Biochemist: The target is ESX-1 secretion-associated protein EspD, from Mycobacteriaceae.

Its sequence is: MQPGHDLPPQHPSVTVSDPARTITATTVNGYTTNIKLTPAALNGTEADLAAKILAVAQFSRDRDRADRADRLVAESVAAGDNEHACRTYLHKEHNLPTHADVDAAYTAHYQQPNP

The starting minibinder is: GLNYFEIRKDKNGNPKPVIVLMGEEIENAKLVAVFRLKNKEIEYYFDEENEEMYEVMREKGEVGVIKVTFEDISVEEAKERIKKIIEAAR

Here is the predicted structure of the unmutated complex.
Amino acid sequence: MQPGHDLPPQHPSVTVSDPARTITATTVNGYTTNIKLTPAALNGTEADLAAKILAVAQFSRDRDRADRADRLVAESVAAGDNEHACRTYLHKEHNLPTHADVDAAYTAHYQQPNP
Amino acid sequence: GLNYFEIRKDKNGNPKPVIVLMGEEIENAKLVAVFRLKNKEIEYYFDEENEEMYEVMREKGEVGVIKVTFEDISVEEAKERIKKIIEAAR
Repeated sequence: MQPGHDLPPQHPSVTVSDPARTITATTVNGYTTNIKLTPAALNGTEADLAAKILAVAQFSRDRDRADRADRLVAESVAAGDNEHACRTYLHKEHNLPTHADVDAAYTAHYQQPNP
Repeated sequence: GLNYFEIRKDKNGNPKPVIVLMGEEIENAKLVAVFRLKNKEIEYYFDEENEEMYEVMREKGEVGVIKVTFEDISVEEAKERIKKIIEAAR
């Protein structure tokens, strides 16, 4: 019996902010549980606030998914599986990104020119 | 799950939103904003008694609930600014 095989998932918290740190989202075990707002987050319109919250919350969930993927890959590799095949499977079948995927999307979102 | 949202009736028969977050029932939060996107609806509720805000997101029949907190601004000031933001959107 492999140690840890049947243990429940860990519940780490992941915290993500926009670059200006006006909004911070915390995700625990796949669920965004908290959004923290500063005065700067409240200077825009209703639509601005909604869009900002949605984006930061989604990035916190994506970061949590990437963390989970890393844990699952580590477990599979320790059991003798191929790392690349495991990451490909997790990405295609369970929609789990890499941290590089999350970093690229974050950068694209906050540095995208506004036409 | 542990976090959910439902409409109950108060003692007068009127609809009342109830937010459940980690087993705690929040019965007096009032809707302060609604944002409708292509496949999502996002609502913000404010509980004046406890000075806390909640986000309720609906997507394809699933409902998620998030607590909203504030840094570097009092909850009372944040509440008033959020109310003004919503009123300006009319």

Structural biologist: Every structure and outcome here is a computed prediction, with no laboratory measurement behind it.

Biochemist: The first candidate puts E71L/A89I into the binder. What do those residues touch, and what happens?

Structural biologist: Binder E71 makes a salt bridge with target K36 and a backbone hydrogen bond with target L37, while A89 rests against target E46. The pair ranks far worse than the start. No reliable binding pose emerges. Losing the salt bridge may contribute, but neither substitution is isolated.

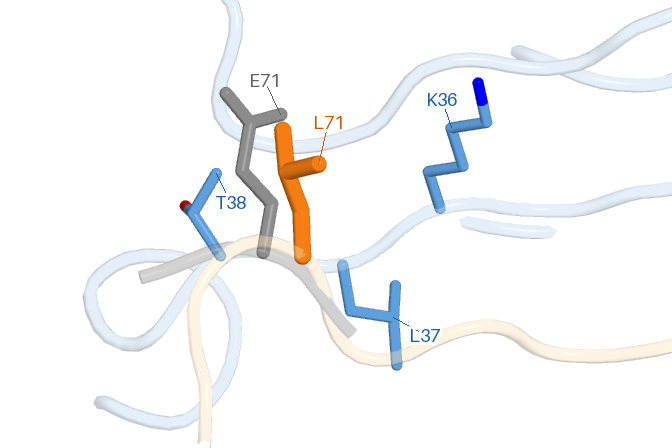
E71L is shown near target K36, L37 and T38, with the old side chain gray, the new one orange and target residues blue. Here and below, any dashes link polar atoms that lie close in one sampled model; some don't hold up in repeat predictions, and the text doesn't count them.

Biochemist: What about E71D/I85R?

Structural biologist: Binder E71 pairs with target K36, and I85, on the binder's helix, contacts target L42 and E46. This is a large predicted loss, leaving the binder's placement uncertain. Aspartate keeps the charge but may fall short of the lysine, and arginine may fit poorly against the leucine.

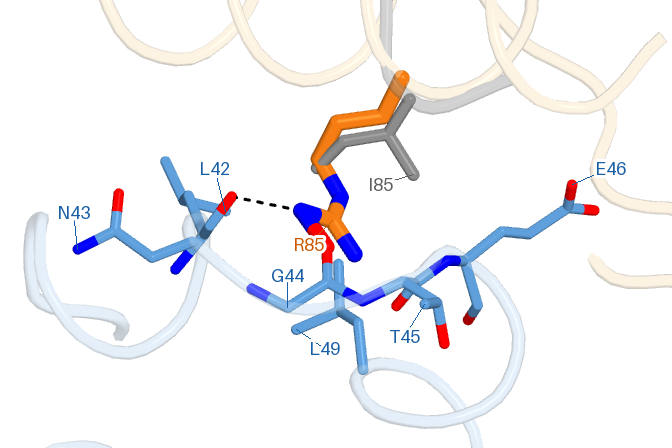
I85R is shown with target residues including L42, E46 and L49.

Biochemist: How does F70R/I73E fare?

Structural biologist: Binder F70 lies against target L37, and I73 against target P39. The substitutions are predicted to destabilize the complex severely. There is no dependable pose, plausibly because charged groups replace nonpolar packing.

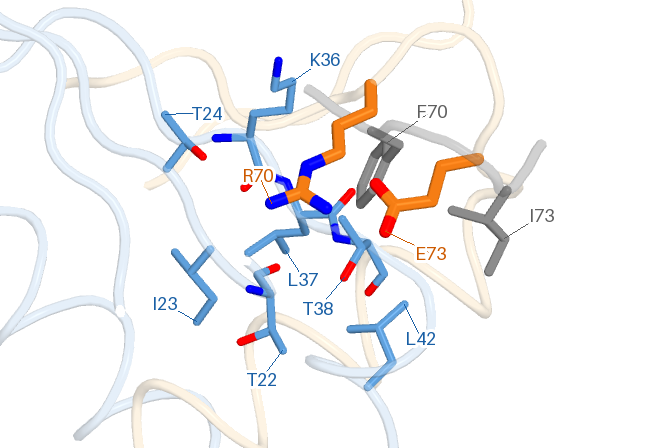
F70R/I73E is laid onto the earlier design's pose, near target residues including K36, L37, T38 and L42.

Biochemist: And G61K?

Structural biologist: G61 sits in a binder loop without consistent target contact. Lysine there ranks worse, and the docking becomes uncertain. The contacts don't explain this, though the loop may need glycine's backbone freedom.

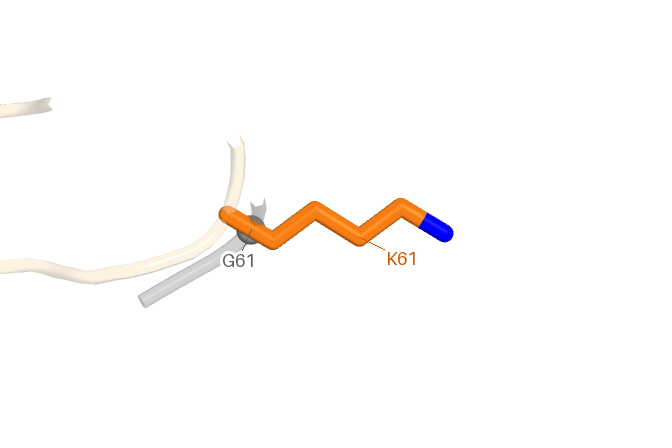
G61K is shown with no target residue close enough to draw.

Biochemist: What does I73L do?

Structural biologist: It alters the binder loop residue that meets target P39, and is predicted to be harmful. No clear pose results. Both side chains are hydrophobic and equal in size, so shape probably matters here.

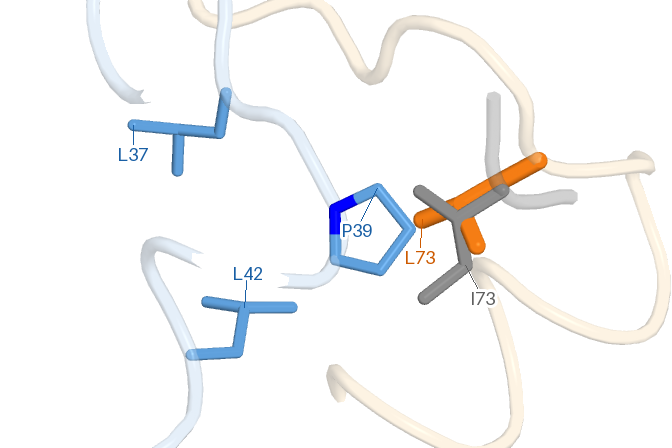
I73L is shown beside target L37, P39 and L42.

Biochemist: Suppose the binder carries T69P/I73V.

Structural biologist: Binder T69 hydrogen-bonds to target N34 and pairs its backbone with target I35 and L37, while I73 meets target P39. The candidate ranks far worse and has no trustworthy pose. Proline lacks the amide hydrogen used in strand pairing, a likely cause, although the shorter valine may also cost something.

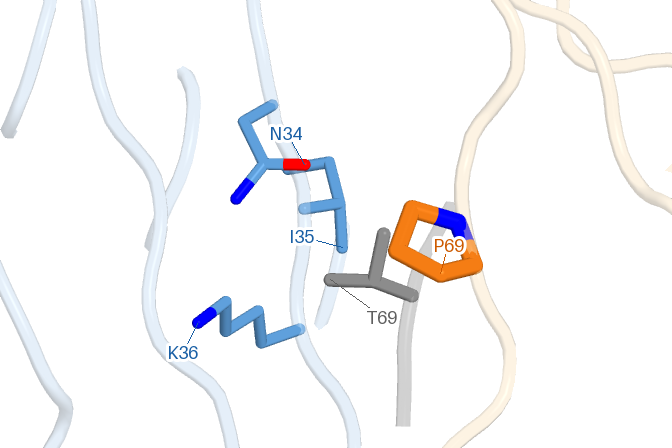
T69P is shown alongside target N34, I35 and K36.

Biochemist: What happens with Y44P/F70P?

Structural biologist: Binder Y44 grazes target I53, and F70 contacts target L37. The pair is predicted to be very harmful, with no settled placement. Both positions lie in strands, so the prolines may distort the binder's sheet as well as remove aromatic surface.

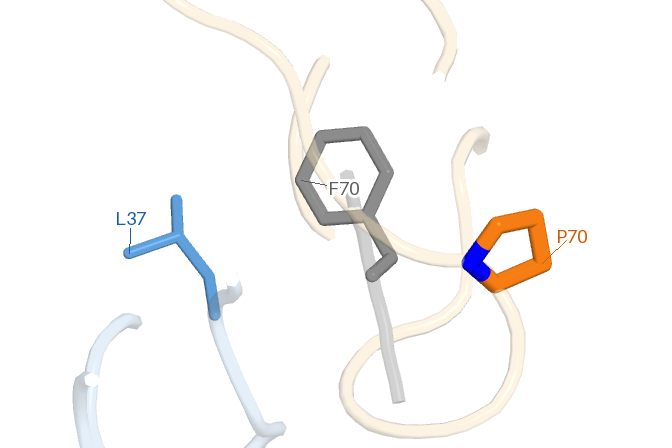
F70P is laid onto the earlier design's pose beside target L37.

Biochemist: How about A89R?

Structural biologist: Binder A89, at the end of the helix, touches target E46. Arginine ranks about the same, so the start remains the running best. It adds a salt bridge with that glutamate, and binder F35 picks up target L49. The cost of desolvating and ordering a long charged side chain may offset the attraction.

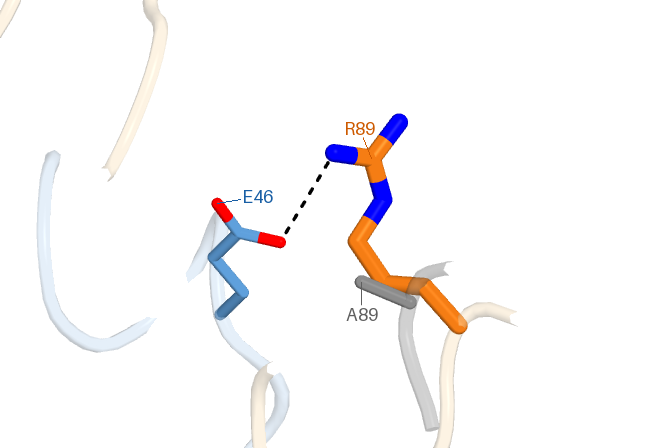
A89R is shown with target E46.

Biochemist: And V68I?

Structural biologist: V68, in the binder's pairing strand, touches target L37. The substitution is predicted to be harmless but brings no gain and isn't kept. Isoleucine also reaches target I35, while binder R81 loses its hydrogen bond to the backbone of target L42. Those changes may cancel.

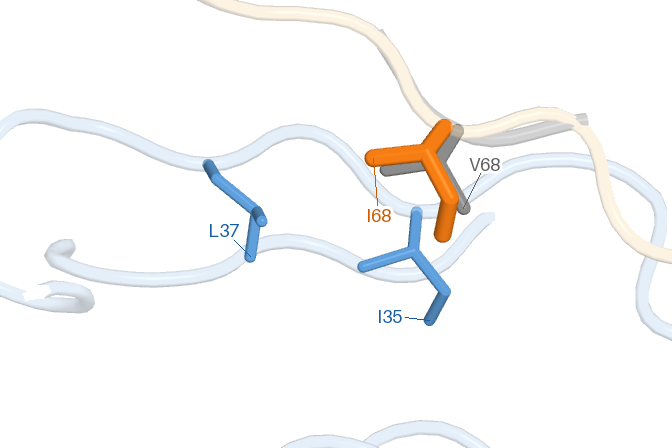
V68I is shown next to target I35 and L37.

Biochemist: What comes of Y44W?

Structural biologist: Binder Y44 only brushes target I53. Tryptophan is predicted to stabilize the complex, and this becomes the running best. It packs against target L37 and I53, and binder I86 gains contact with target E46. In this background, the larger ring seems to span nonpolar surface between the target's strand and helix.

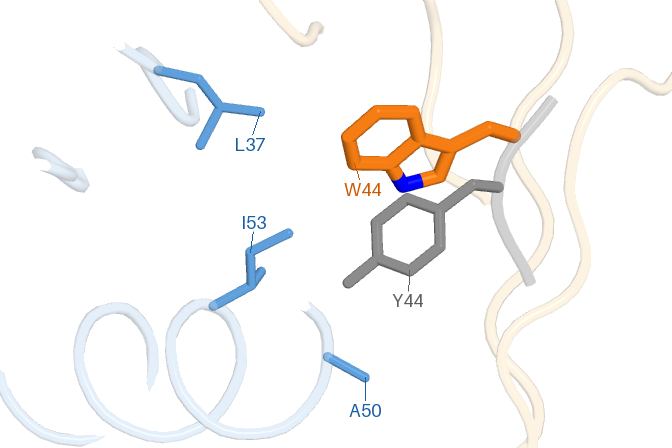
Y44W is shown among target L37, A50 and I53.

Biochemist: With that carried forward, what does I73W/A78F do?

Structural biologist: Binder I73 contacts target P39, and A78, in the helix, just reaches target L42. The result is a large predicted loss with no reliable pose. The bulky rings may crowd this corner, though either alone could be responsible.

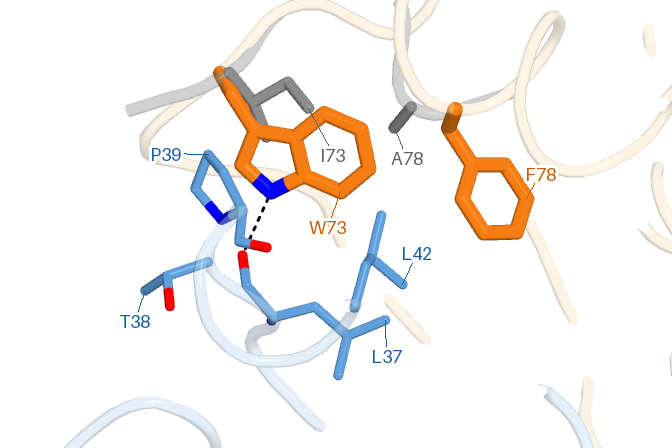
I73W/A78F is shown near target L37, T38, P39 and L42.

Biochemist: Where does F35V rank?

Structural biologist: From a binder strand, F35 covers E46, L49 and A50 on the target's helix. Valine ranks worse. It retains only target E46, so reduced coverage is a plausible reason in this background. Binder W44 gains target L49, while binder I66 loses target T33.

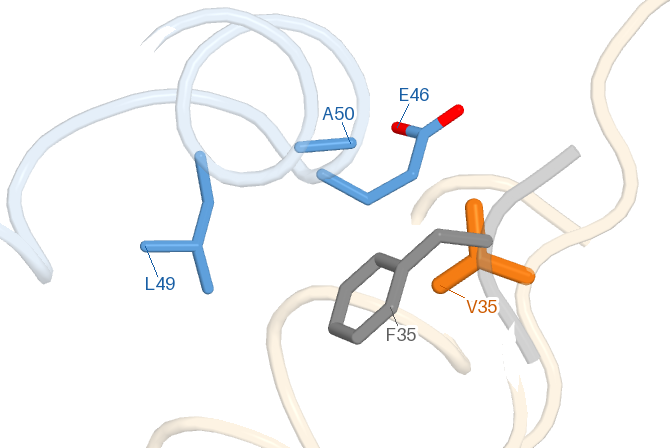
F35V is shown against target E46, L49 and A50.

Biochemist: What about K67Y/F70L?

Structural biologist: Binder K67 pairs through its backbone with target T33 and I35, and F70 sits on target L37. Together the substitutions are predicted to destabilize the complex greatly, leaving the pose unresolved. Tyrosine could in principle keep the backbone bonds, so altered side-chain packing at either position may be the cause.

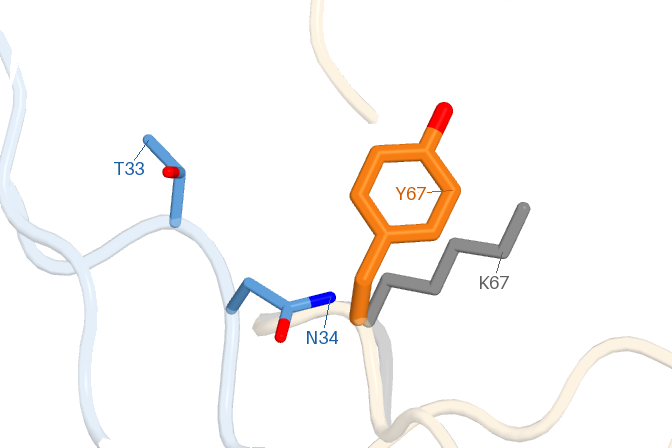
K67Y is shown beside target T33 and N34.

Biochemist: And D72G/I86A?

Structural biologist: Binder D72, in a loop, contacts target P39, and I86, in the helix, contacts target E46. This is a large predicted gain and the new running best. Both smaller residues now only skim their partners. The backbone of binder R36 gains a hydrogen bond to target E46, binder L37 meets target E46 and A47, and binder I66 loses target T33. Trimming may let the binder settle differently against the target's helix, but neither substitution can be credited alone.

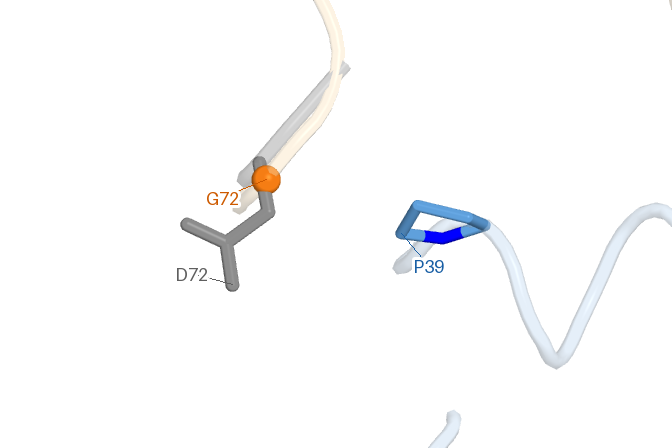
D72G is shown with target P39.

Biochemist: From there, how does N3T/A86R fare?

Structural biologist: Binder N3 lightly touches target Y31, T32 and T33, as A86 does target E46. The pair ranks far worse. Neither new residue holds a target contact. Binder R36 and L37 lose their contacts with target E46, and binder I42 shifts from target A50 to L54. Arginine's bulk may unseat the binder, although N3T could contribute.

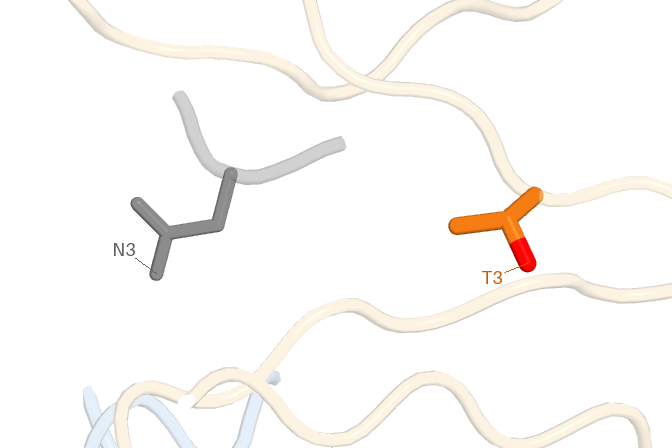
N3T is shown with the old binder laid onto the new pose and no target residue close enough to draw.

Biochemist: What does F35K do?

Structural biologist: Binder F35 now lies against target E46 and L49. Lysine is predicted to be very harmful, and no credible pose remains. Despite the nearby glutamate, this site seems to suit nonpolar packing better than a positive charge.

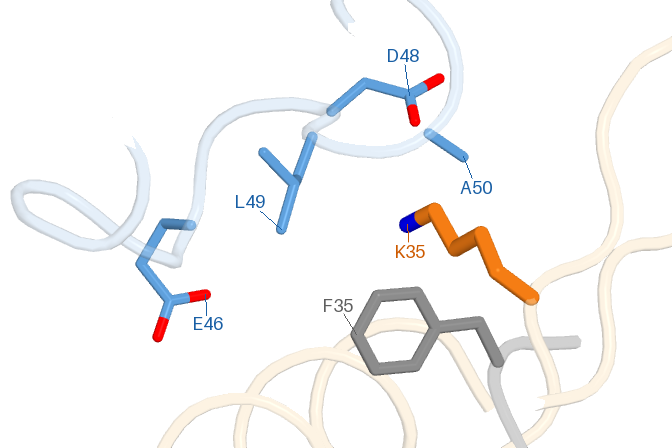
F35K is shown near target E46, D48, L49 and A50.

Biochemist: How about R81E?

Structural biologist: Binder R81 hydrogen-bonds to target N43 and the backbone of target P39 and L42, and also leans on that leucine. Reversing the charge is predicted to be harmless, and the running best stays. Glutamate keeps only a glancing contact with target L42, suggesting that those bonds add little net stability, perhaps because water can replace them.

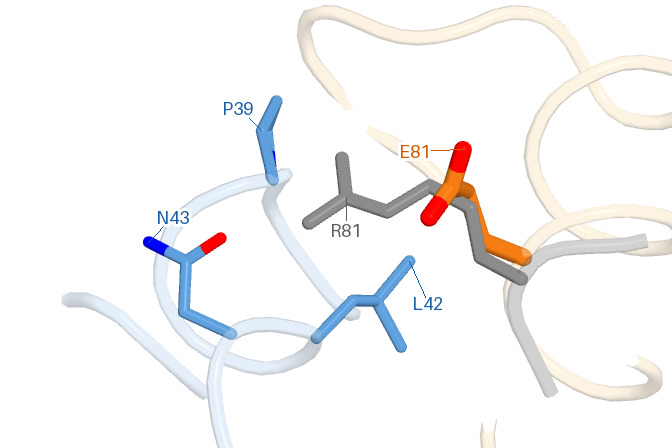
R81E is shown with target P39, L42 and N43.

Biochemist: What happens with F35V/K40I?

Structural biologist: Binder F35 contacts target E46 and L49, and K40, in a loop, touches target L54. The candidate ranks about level and isn't kept. Valine holds target E46, and isoleucine holds target L54. Binder L37 trades target E46 for A51, and binder I82 gains target L42, while binder T69 loses its bond to target N34 and binder I85 loses target T45. Isoleucine may compensate for the smaller valine, but the background has also changed since F35V appeared alone.

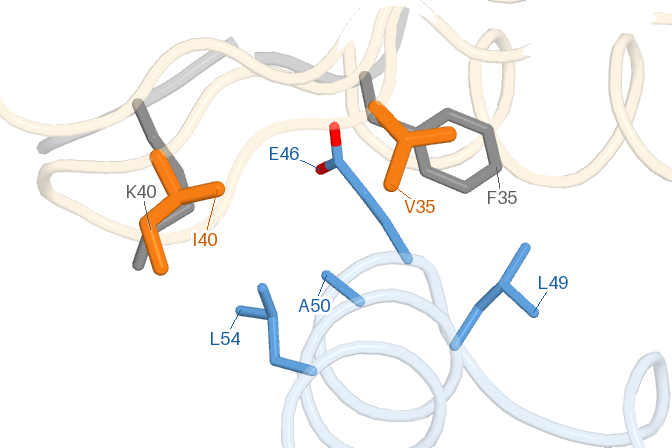
F35V/K40I is shown along target E46, L49, A50 and L54.

Biochemist: And W44Y/I66A?

Structural biologist: Binder W44 contacts target L37, L49 and I53, and I66 contacts target T32, N34 and I35. The pair is predicted to be helpful and becomes the running best. The restored tyrosine just grazes target I53, alanine sits against target T33 and N34, and binder L21 gains target T33. Binder L37, E55 and I85 lose target E46, I53 and T45, respectively. Since tryptophan ranks better than tyrosine in the starting background, alanine may supply the gain by easing the fit of the strands, but no candidate isolates it.

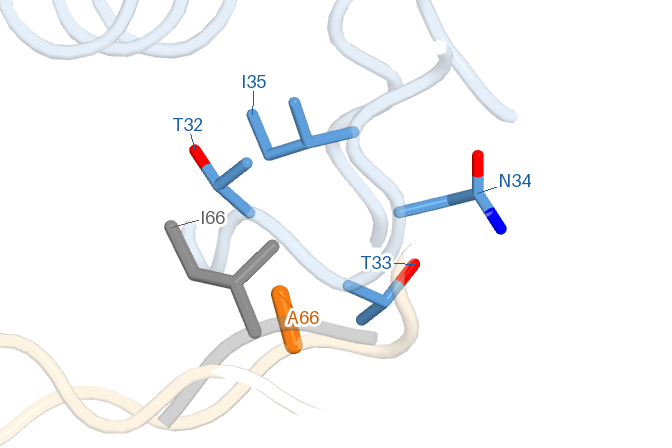
I66A is shown alongside target T32, T33, N34 and I35.

Biochemist: Which design ranks best overall?

Structural biologist: That one, which carries I66A/D72G/I86A relative to the start, with tyrosine back at position 44. It ranks far better than the start, and its interface is predicted with confidence.

Its sequence is: GLNYFEIRKDKNGNPKPVIVLMGEEIENAKLVAVFRLKNKEIEYYFDEENEEMYEVMREKGEVGVAKVTFEGISVEEAKERIKKIAEAAR

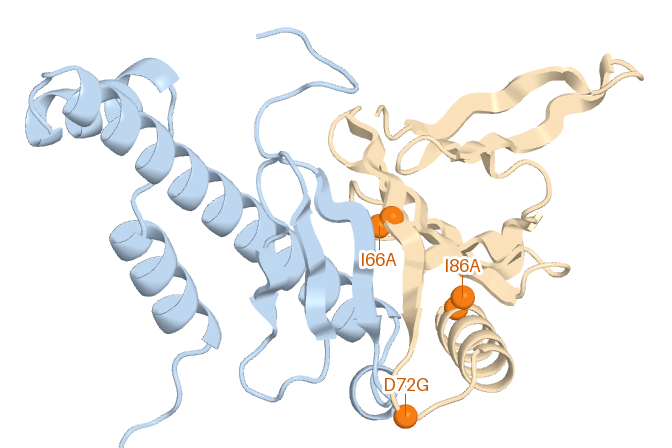
The whole final complex is shown with the target pale blue, the binder pale orange and side chains that differ from the start as orange spheres.

Biochemist: So what does this target want from a binder?

Structural biologist: The predictions favor a strand whose backbone, at binder K67, T69 and E71, pairs with target T33, I35 and L37. Around it, they favor hydrophobic residues at binder 68 and 70 against target L37, glutamate at 71 facing target K36, and isoleucine at 73 on target P39. The target's helical face suits nonpolar side chains, with binder F35 against target E46 and L49, and binder I85 against target L42 and E46. Small residues at binder 66, 72 and 86 are favored, although the evidence there, as at 70, 71 and 85, comes from paired substitutions. Binder 44 accommodates tyrosine or tryptophan.

The predictions argue against prolines in the binder's strands, charges at its nonpolar contacts, added bulk around its positions 73 and 78, and lysine in place of its G61. Polar contacts from binder 81 and 89 appear optional, so an extra hydrogen bond or salt bridge need not bring a predicted gain.